Mutations in a nanobody designed against L-rhamnose 1-epimerase

The target is L-rhamnose 1-epimerase: MRRVAQVIGLRPGKAAEYRELHRAVPGPVLDRLRRSHIANYSIHLLGDRLFSYFEYHGEDLAADLALMADDPATQEWWRLTAPCQRPVDEAGPGAWWASGEQVFLME

The starting nanobody, numbered sequentially rather than by an antibody scheme: EVQLVESGGGLVQPGGSLRLSCAASGFLMGFYIMSWVRQAPGKGLEWVATINLLEDREDYVDSVQGRFTISRDNAKKSLYLQMNSLRAEDTAVYYCARRFFFFADNPSLYDKRGQGTLVTVSS

Predicted complex (target, then binder):
Amino acid sequence: MRRVAQVIGLRPGKAAEYRELHRAVPGPVLDRLRRSHIANYSIHLLGDRLFSYFEYHGEDLAADLALMADDPATQEWWRLTAPCQRPVDEAGPGAWWASGEQVFLME
Amino acid sequence: EVQLVESGGGLVQPGGSLRLSCAASGFLMGFYIMSWVRQAPGKGLEWVATINLLEDREDYVDSVQGRFTISRDNAKKSLYLQMNSLRAEDTAVYYCARRFFFFADNPSLYDKRGQGTLVTVSS
Repeated sequence: MRRVAQVIGLRPGKAAEYRELHRAVPGPVLDRLRRSHIANYSIHLLGDRLFSYFEYHGEDLAADLALMADDPATQEWWRLTAPCQRPVDEAGPGAWWASGEQVFLME
Repeated sequence: EVQLVESGGGLVQPGGSLRLSCAASGFLMGFYIMSWVRQAPGKGLEWVATINLLEDREDYVDSVQGRFTISRDNAKKSLYLQMNSLRAEDTAVYYCARRFFFFADNPSLYDKRGQGTLVTVSS
């Protein structure tokens, strides 16, 4: 199991739109996430940044990510959400989300 | 089947130019971050350039900044690398690679890459 924490920025003027989109995430998008073994997925908005957390319980992350990227419902969802986002400076070369290092865990 | 096929390599003199192409098939390229990586003889893979899925951010390794330009055409399922002012140290096999944008810190950053195209810069 992997715990993943990430951050991305919001483009100017996009916070209200991003909130509205997430009031009712389409069921097929949630189903794809579950089938890709993603659990306890949350996104927190503070200022102009989004902080996401999820747990990955699968055996082949690359295969599960490919299934998400090829899923039509997920593709339509990302067409709405990705234009609201912008990478933070801490992101590595070509990265979209910036990953955080886990420095503490209490289960 | 996911395929990436690089082309456009060849022998060129220092200071010359080449344009590399990558034809993608078997996936929707618009939902991937695309990169060029290279491997010089006897060396490991070196990241060269990346273009995000919205085409509004391009990143380059310092040694090629200002000389190389990455671009993509999602409708034609193609990725390009314009290489100008080539130097001997640019000699390498160049690979087109795709990366997931959802999970940036995956050790398998290049979940698929092609067979490569050789660029030789020789005086």

Every gain, loss and unchanged outcome described here is estimated by computation rather than measured, as is every structure.

The first variant puts threonine in place of Phe100 and asparagine in place of Phe102, in the binder's CDR3 loop. Phe100 rests on the target's helical Ala62, Leu65 and Ala66. Phe102 makes a backbone hydrogen bond to target Gln6 and sits among Ile38, Tyr41, Phe54, Leu65, Met68 and Trp78. The variant ranks lower and yields no reliable pose. Small polar side chains probably suit these hydrophobic surfaces poorly.

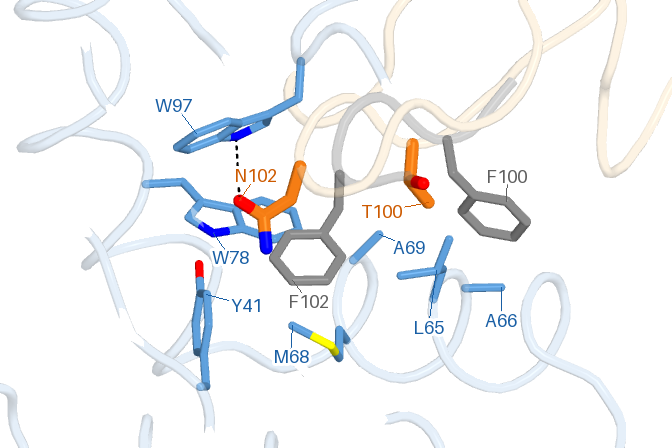
Threonine in place of Phe100 and asparagine in place of Phe102 (old gray, new orange), with target Tyr41, Leu65 and Trp78 (blue). These views use one predicted model apiece and draw its polar contacts as dashes; a bond that most other predictions lack is treated as absent in the text.

Glutamate in place of Asp105 lengthens a CDR3 side chain that touches target Ser99. The mutation is predicted to be deleterious. The charge is unchanged, and without a dependable model of the complex the cause is unclear.

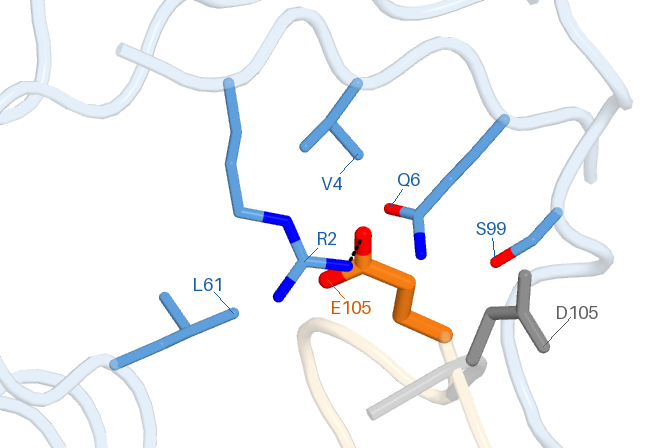
Glutamate in place of Asp105, with target Arg2 and Ser99.

Tyrosine in place of Leu28 alters a CDR1 residue that only grazes target Gln75. The effect is predicted to be neutral, and leucine stays. The ring reaches target Arg79, but this contact apparently adds little.

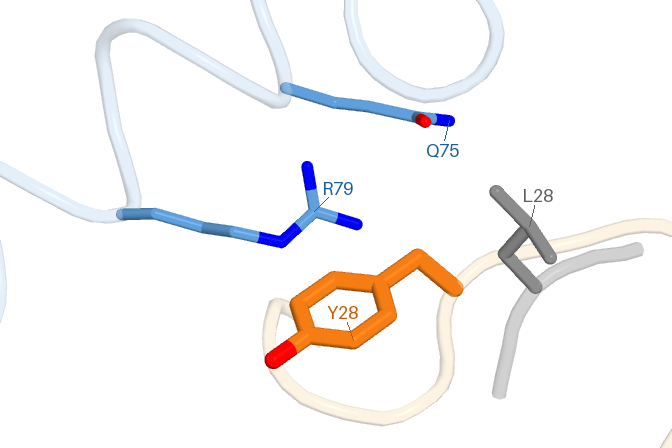
Tyrosine in place of Leu28, with target Gln75 and Arg79.

The same tyrosine is next paired with glutamate in place of Ile33, a CDR1 residue lying against target Gly94 and Ala95. The result is a predicted loss, with no trustworthy pose. Since tyrosine alone is neutral, glutamate is the likely cause, perhaps because it brings charge into a nonpolar contact.

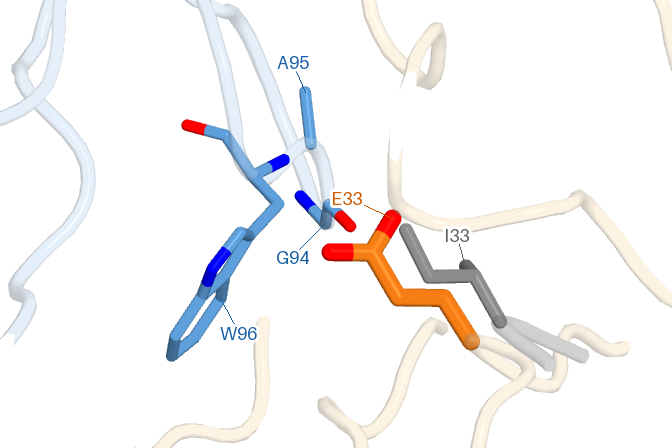
Glutamate in place of Ile33, with target Gly94, Ala95 and Trp96.

Asparagine in place of Phe31 accompanies methionine in place of Phe102. Phe31, in CDR1, covers the target's helical Gln75, Trp78 and Arg79, while Phe102 fills the neighbouring hydrophobic pocket. The pair is expected to reduce affinity. The binder cannot be placed with confidence, possibly because both rings that meet target Trp78 are gone.

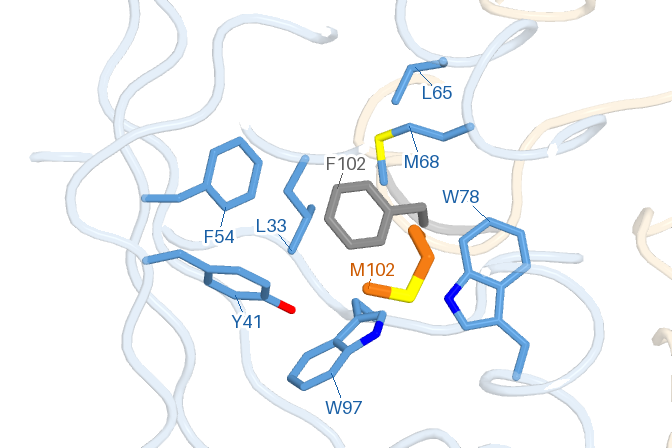
Methionine in place of Phe102, with target Tyr41, Phe54 and Trp78.

Glycine in place of Arg57 removes a CDR2 side chain that brushes target Pro87 and Val88. This variant ranks lower, and its pose is uncertain. Such light contacts do not explain the loss, though glycine may loosen the loop.

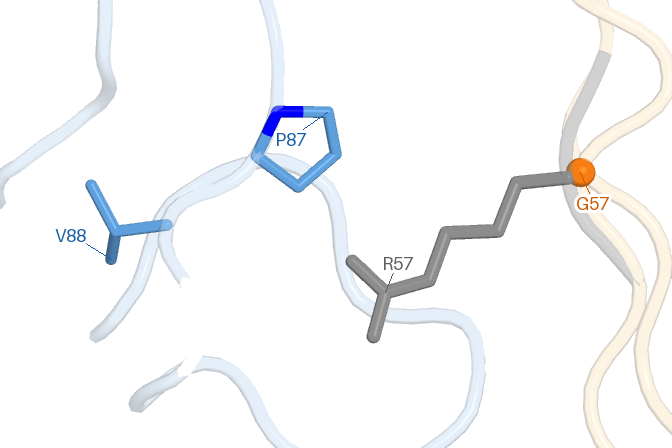
Glycine in place of Arg57, overlaid on the earlier pose, with target Pro87 and Val88.

Glutamine in place of Thr50 enlarges a CDR2 residue set against target Gly94. A predicted loss follows, without a settled pose. The longer side chain may lack room so close to the target's loop.

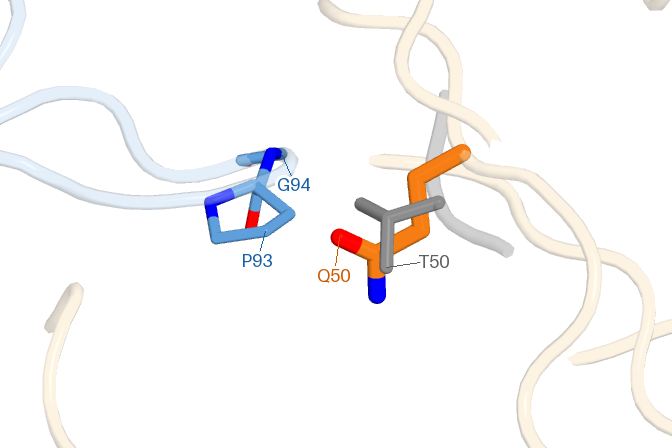
Glutamine in place of Thr50, with target Pro93 and Gly94.

Another variant combines isoleucine in place of Leu28, near target Gln75, with tyrosine in place of Phe101, a CDR3 ring contacting target Trp78 and Trp96. It ranks lower, and no convincing complex emerges. A hydroxyl may be costly beside the tryptophans, although either mutation could be responsible.

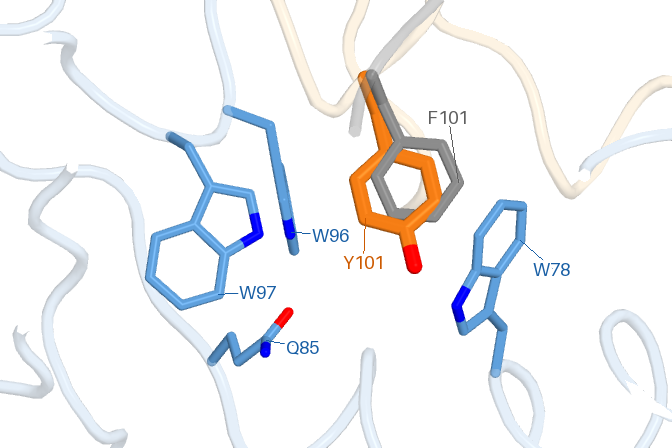
Tyrosine in place of Phe101, with target Trp78 and Trp96.

Tyrosine in place of both Phe31 and Phe101 adds hydroxyls to two rings that share target Trp78. The combination is predicted to be deleterious, and its geometry is unresolved. Both variants carrying Tyr101 lose ground, which suggests, without isolating it, a preference for a nonpolar ring there.

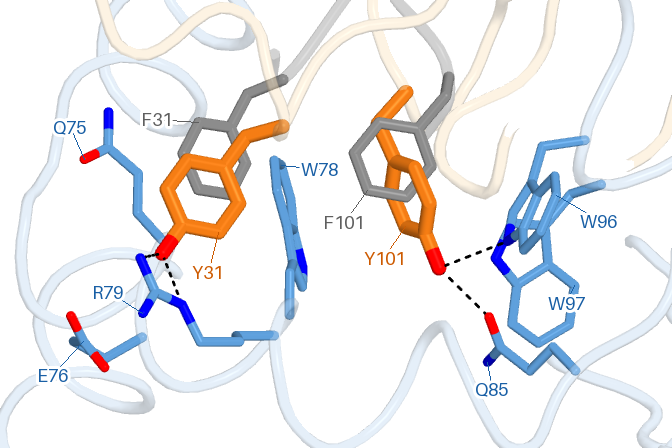
Tyrosine in place of Phe31 and Phe101, with target Trp78, Arg79 and Trp96.

Glycine in place of Leu28, at the fringe near target Gln75, comes with isoleucine in place of the pocket residue Phe102. The variant ranks about level, so the running best stands. Gly28 skims target Asp70, while Ile102 keeps the backbone hydrogen bond to target Gln6 but gives up the pocket packing. The contacts do not explain why this is tolerated.

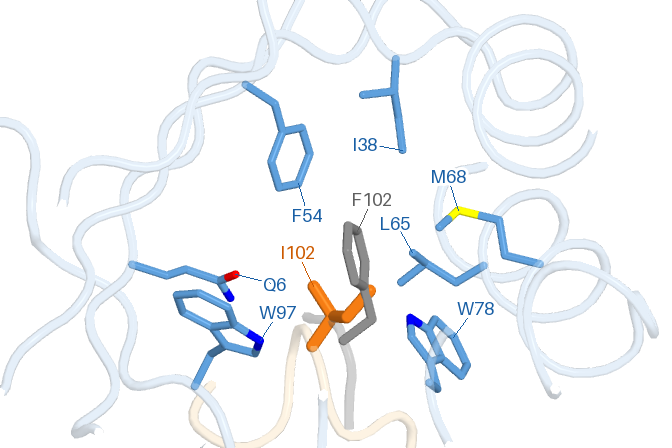
Isoleucine in place of Phe102, with target Gln6, Phe54 and Leu65.

Leucine in place of Ile33 reshapes the side chain facing target Gly94 and Ala95. It ranks higher and becomes the running best. Binder Leu33 retains the Ala95 contact, binder Arg57 settles against target Pro87, and binder Asn52 leaves target Trp96. Moving the branch point may let the binder sit more comfortably against this loop.

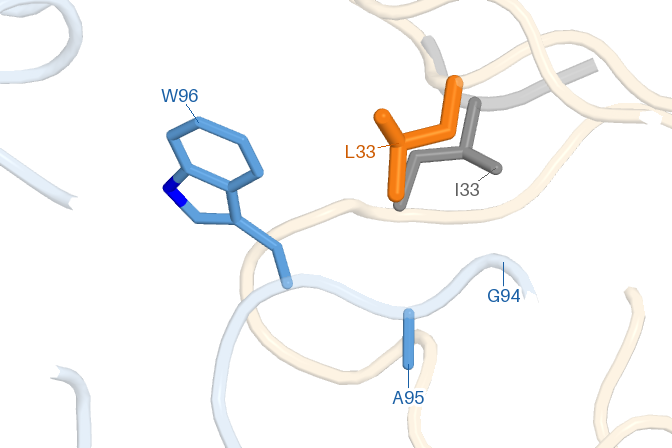
Leucine in place of Ile33, with target Gly94, Ala95 and Trp96.

On that background come phenylalanine in place of Leu54, a CDR2 residue now touching target Ala82 and Pro83, and serine in place of Ala104, in CDR3, which scarcely meets target Ala95 and Trp96. The pair is expected to enhance affinity, and both are carried forward. Binder Phe54 lies on target Trp78 and Arg79, while Ser104 grazes target Ser99. Binder Asn52 regains target Trp96, and binder Glu55 meets target Pro83. Target Arg11, however, loses its salt bridge to binder Asp56 and has the like-charged binder Arg57 nearby. Aromatic packing plausibly outweighs these costs, but neither mutation is tested alone.

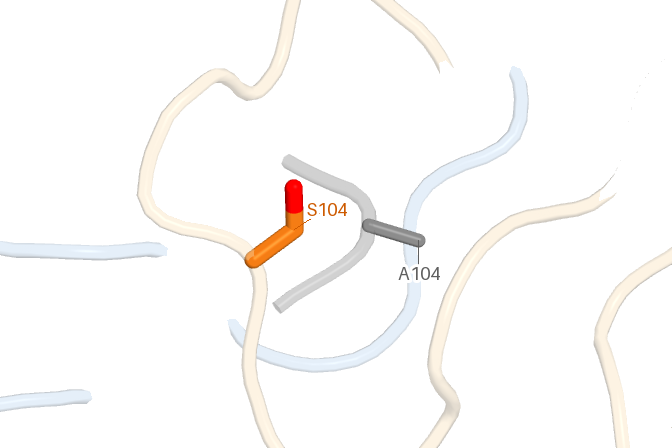
Serine in place of Ala104, with the old binder overlaid on the new pose and no target residue near enough to draw.

Asparagine in place of Phe100 removes the ring covering target Ala62, Leu65 and Ala66. This is a predicted loss. Asn100 touches Leu65 and hydrogen bonds to its backbone but leaves both alanines, and binder Phe102 loses contact with target Leu33. The hydrogen bond seems a poor exchange for broad nonpolar coverage.

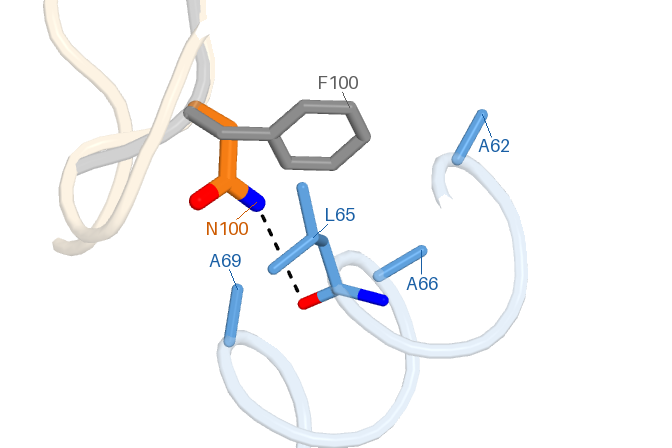
Asparagine in place of Phe100, with target Ala62, Leu65 and Ala66.

Asparagine in place of Leu28, which skirts target Asp70 and Gln75, is combined with aspartate in place of Phe103, a CDR3 ring against target Arg2, Val4, Gln6, Phe54 and Leu61. The variant ranks lower. Asn28 stays peripheral, and Asp103 makes only glancing contacts. A short carboxylate probably cannot cover this largely nonpolar patch, even with target Arg2 nearby.

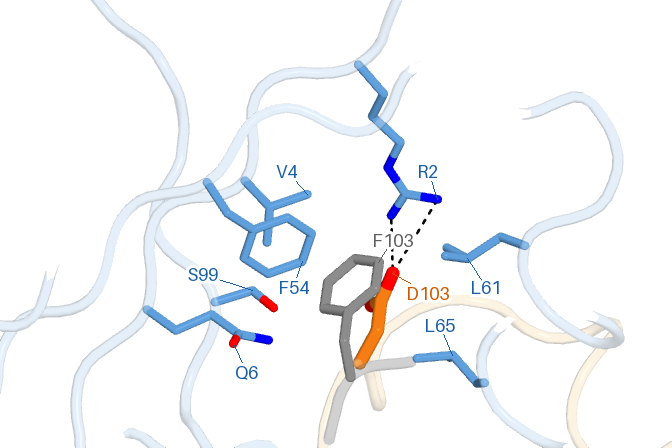
Aspartate in place of Phe103, with target Arg2, Val4, Phe54 and Leu61.

Asparagine in place of Leu28 then appears alone, beside target Asp70 and Gln75. It is predicted to be beneficial and joins the running best. Its own contacts remain faint, but binder Phe31 regains target Trp78 while binder Glu55 leaves target Pro83, so the benefit may be indirect. This also points to Asp103 as the cause of the preceding loss.

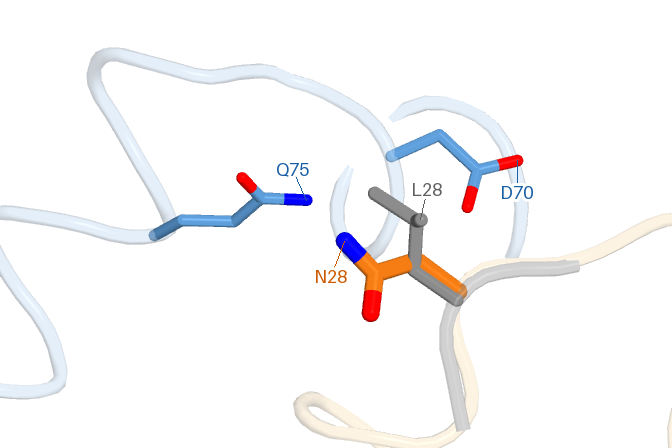
Asparagine in place of Leu28, with target Asp70 and Gln75.

Tryptophan in place of Tyr32, a CDR1 residue on target Ala69, accompanies threonine in place of binder Phe54, which spans target Trp78, Arg79 and Ala82. Together they are expected to reduce affinity. Trp32 adds target Ala66 and Ser104 hydrogen bonds to the backbone of target Trp97, but Thr54 rests only on target Pro83, and binder Phe103 parts from target Phe54. The lost aromatic packing may outweigh the additions.

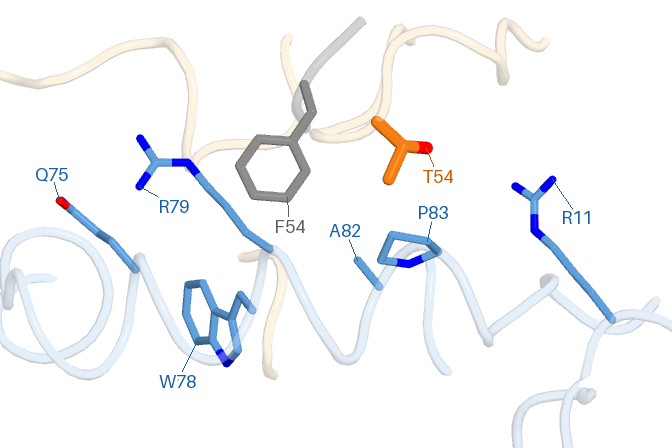
Threonine in place of binder Phe54, with target Trp78, Arg79, Ala82 and Pro83.

Methionine in place of Phe102 and tyrosine in place of Phe103 change the pocket residue and its neighbour on the target's strands. The variant ranks lower. Met102 keeps the backbone bond to target Gln6 but loses target Leu33 and Trp78, while Tyr103 loses target Phe54. Thinner packing at either position could account for the result.

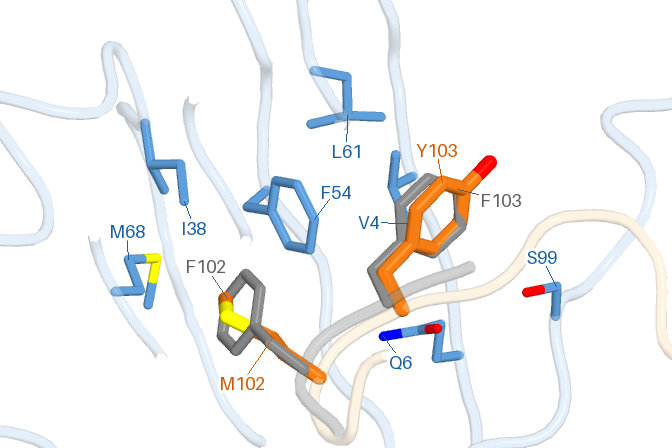
Methionine in place of Phe102 and tyrosine in place of Phe103, with target Val4, Gln6 and Phe54.

Leucine in place of Phe31 and isoleucine in place of Phe102 exchange two rings touching target Trp78 for aliphatic groups. The predicted loss is large. The binder shifts, neither residue reaches Trp78, and Ile102 has little pocket contact and no hydrogen bond to target Gln6. Since Ile102 is tolerated in an earlier variant retaining Phe31, removing both rings may be what matters, though the backgrounds differ.

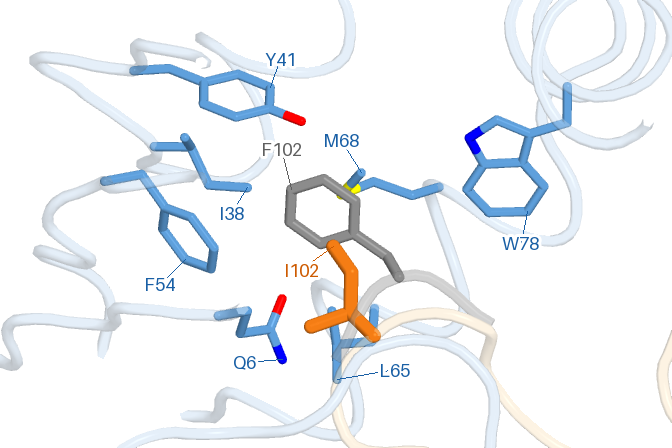
Isoleucine in place of Phe102, with target Gln6, Phe54 and Trp78.

Histidine in place of Arg99 is paired with tyrosine in place of Phe103. Arg99, in CDR3, hydrogen bonds to the backbone of target Gly94 and touches Ala95, while Phe103 contacts target Val4, Gln6, Phe54, Leu61 and Leu65. The result is a predicted gain, and both are kept. His99 preserves the hydrogen bond and lies against Gly94 itself, and Tyr103 retains the old ring's partners. Compact histidine may fit the loop better, but the two contributions cannot be separated.

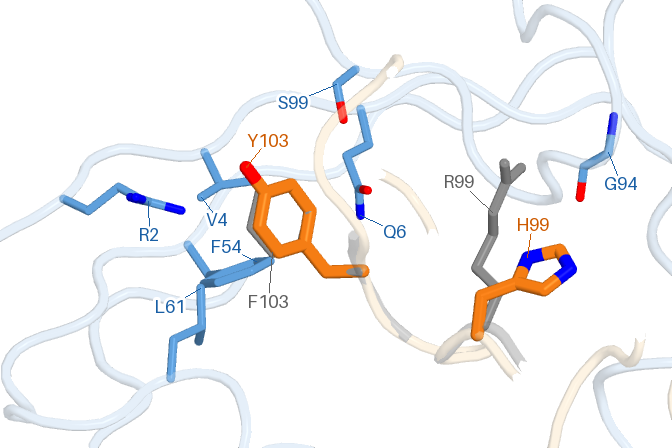
Histidine in place of Arg99 and tyrosine in place of Phe103, with target Val4, Phe54 and Gly94.

The overall best design carries Asn28, Leu33, Phe54, His99, Tyr103 and Ser104. It ranks far higher than the start, and its interface is predicted with confidence: EVQLVESGGGLVQPGGSLRLSCAASGFNMGFYLMSWVRQAPGKGLEWVATINLFEDREDYVDSVQGRFTISRDNAKKSLYLQMNSLRAEDTAVYYCARHFFFYSDNPSLYDKRGQGTLVTVSS

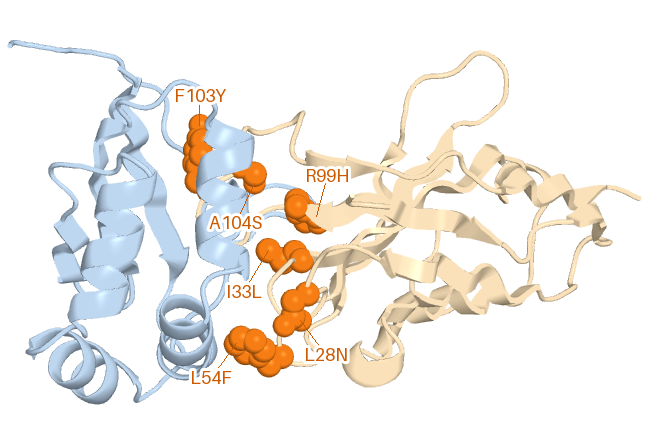
The final complex, with the target pale blue, the binder pale orange and the mutated side chains as orange spheres.

Against this target, the predictions favor an aromatic binding surface. Binder Phe31, Phe54, Phe101 and Phe102 surround target Trp78, with Phe102 also filling the hydrophobic pocket and making a backbone hydrogen bond to target Gln6. Binder Phe100 covers the helix around target Leu65, and phenylalanine or tyrosine at position 103 covers the adjoining strands. Along the target loop from Pro93 to Trp96, the favored binder has leucine at 33, threonine at 50 and a hydrogen bond donor at 99. Polar residues suit the edges: Asn28, Arg57 and Asp105, which finally forms a salt bridge with target Arg2.

The predictions disfavor small polar or charged replacements for the central rings, and above all the removal of the rings at 31 and 102 together. They also argue against glutamate at 33 or 105, glutamine at 50, glycine at 57 and probably tyrosine at 101. In these models, a new hydrogen bond does not make up for lost aromatic packing.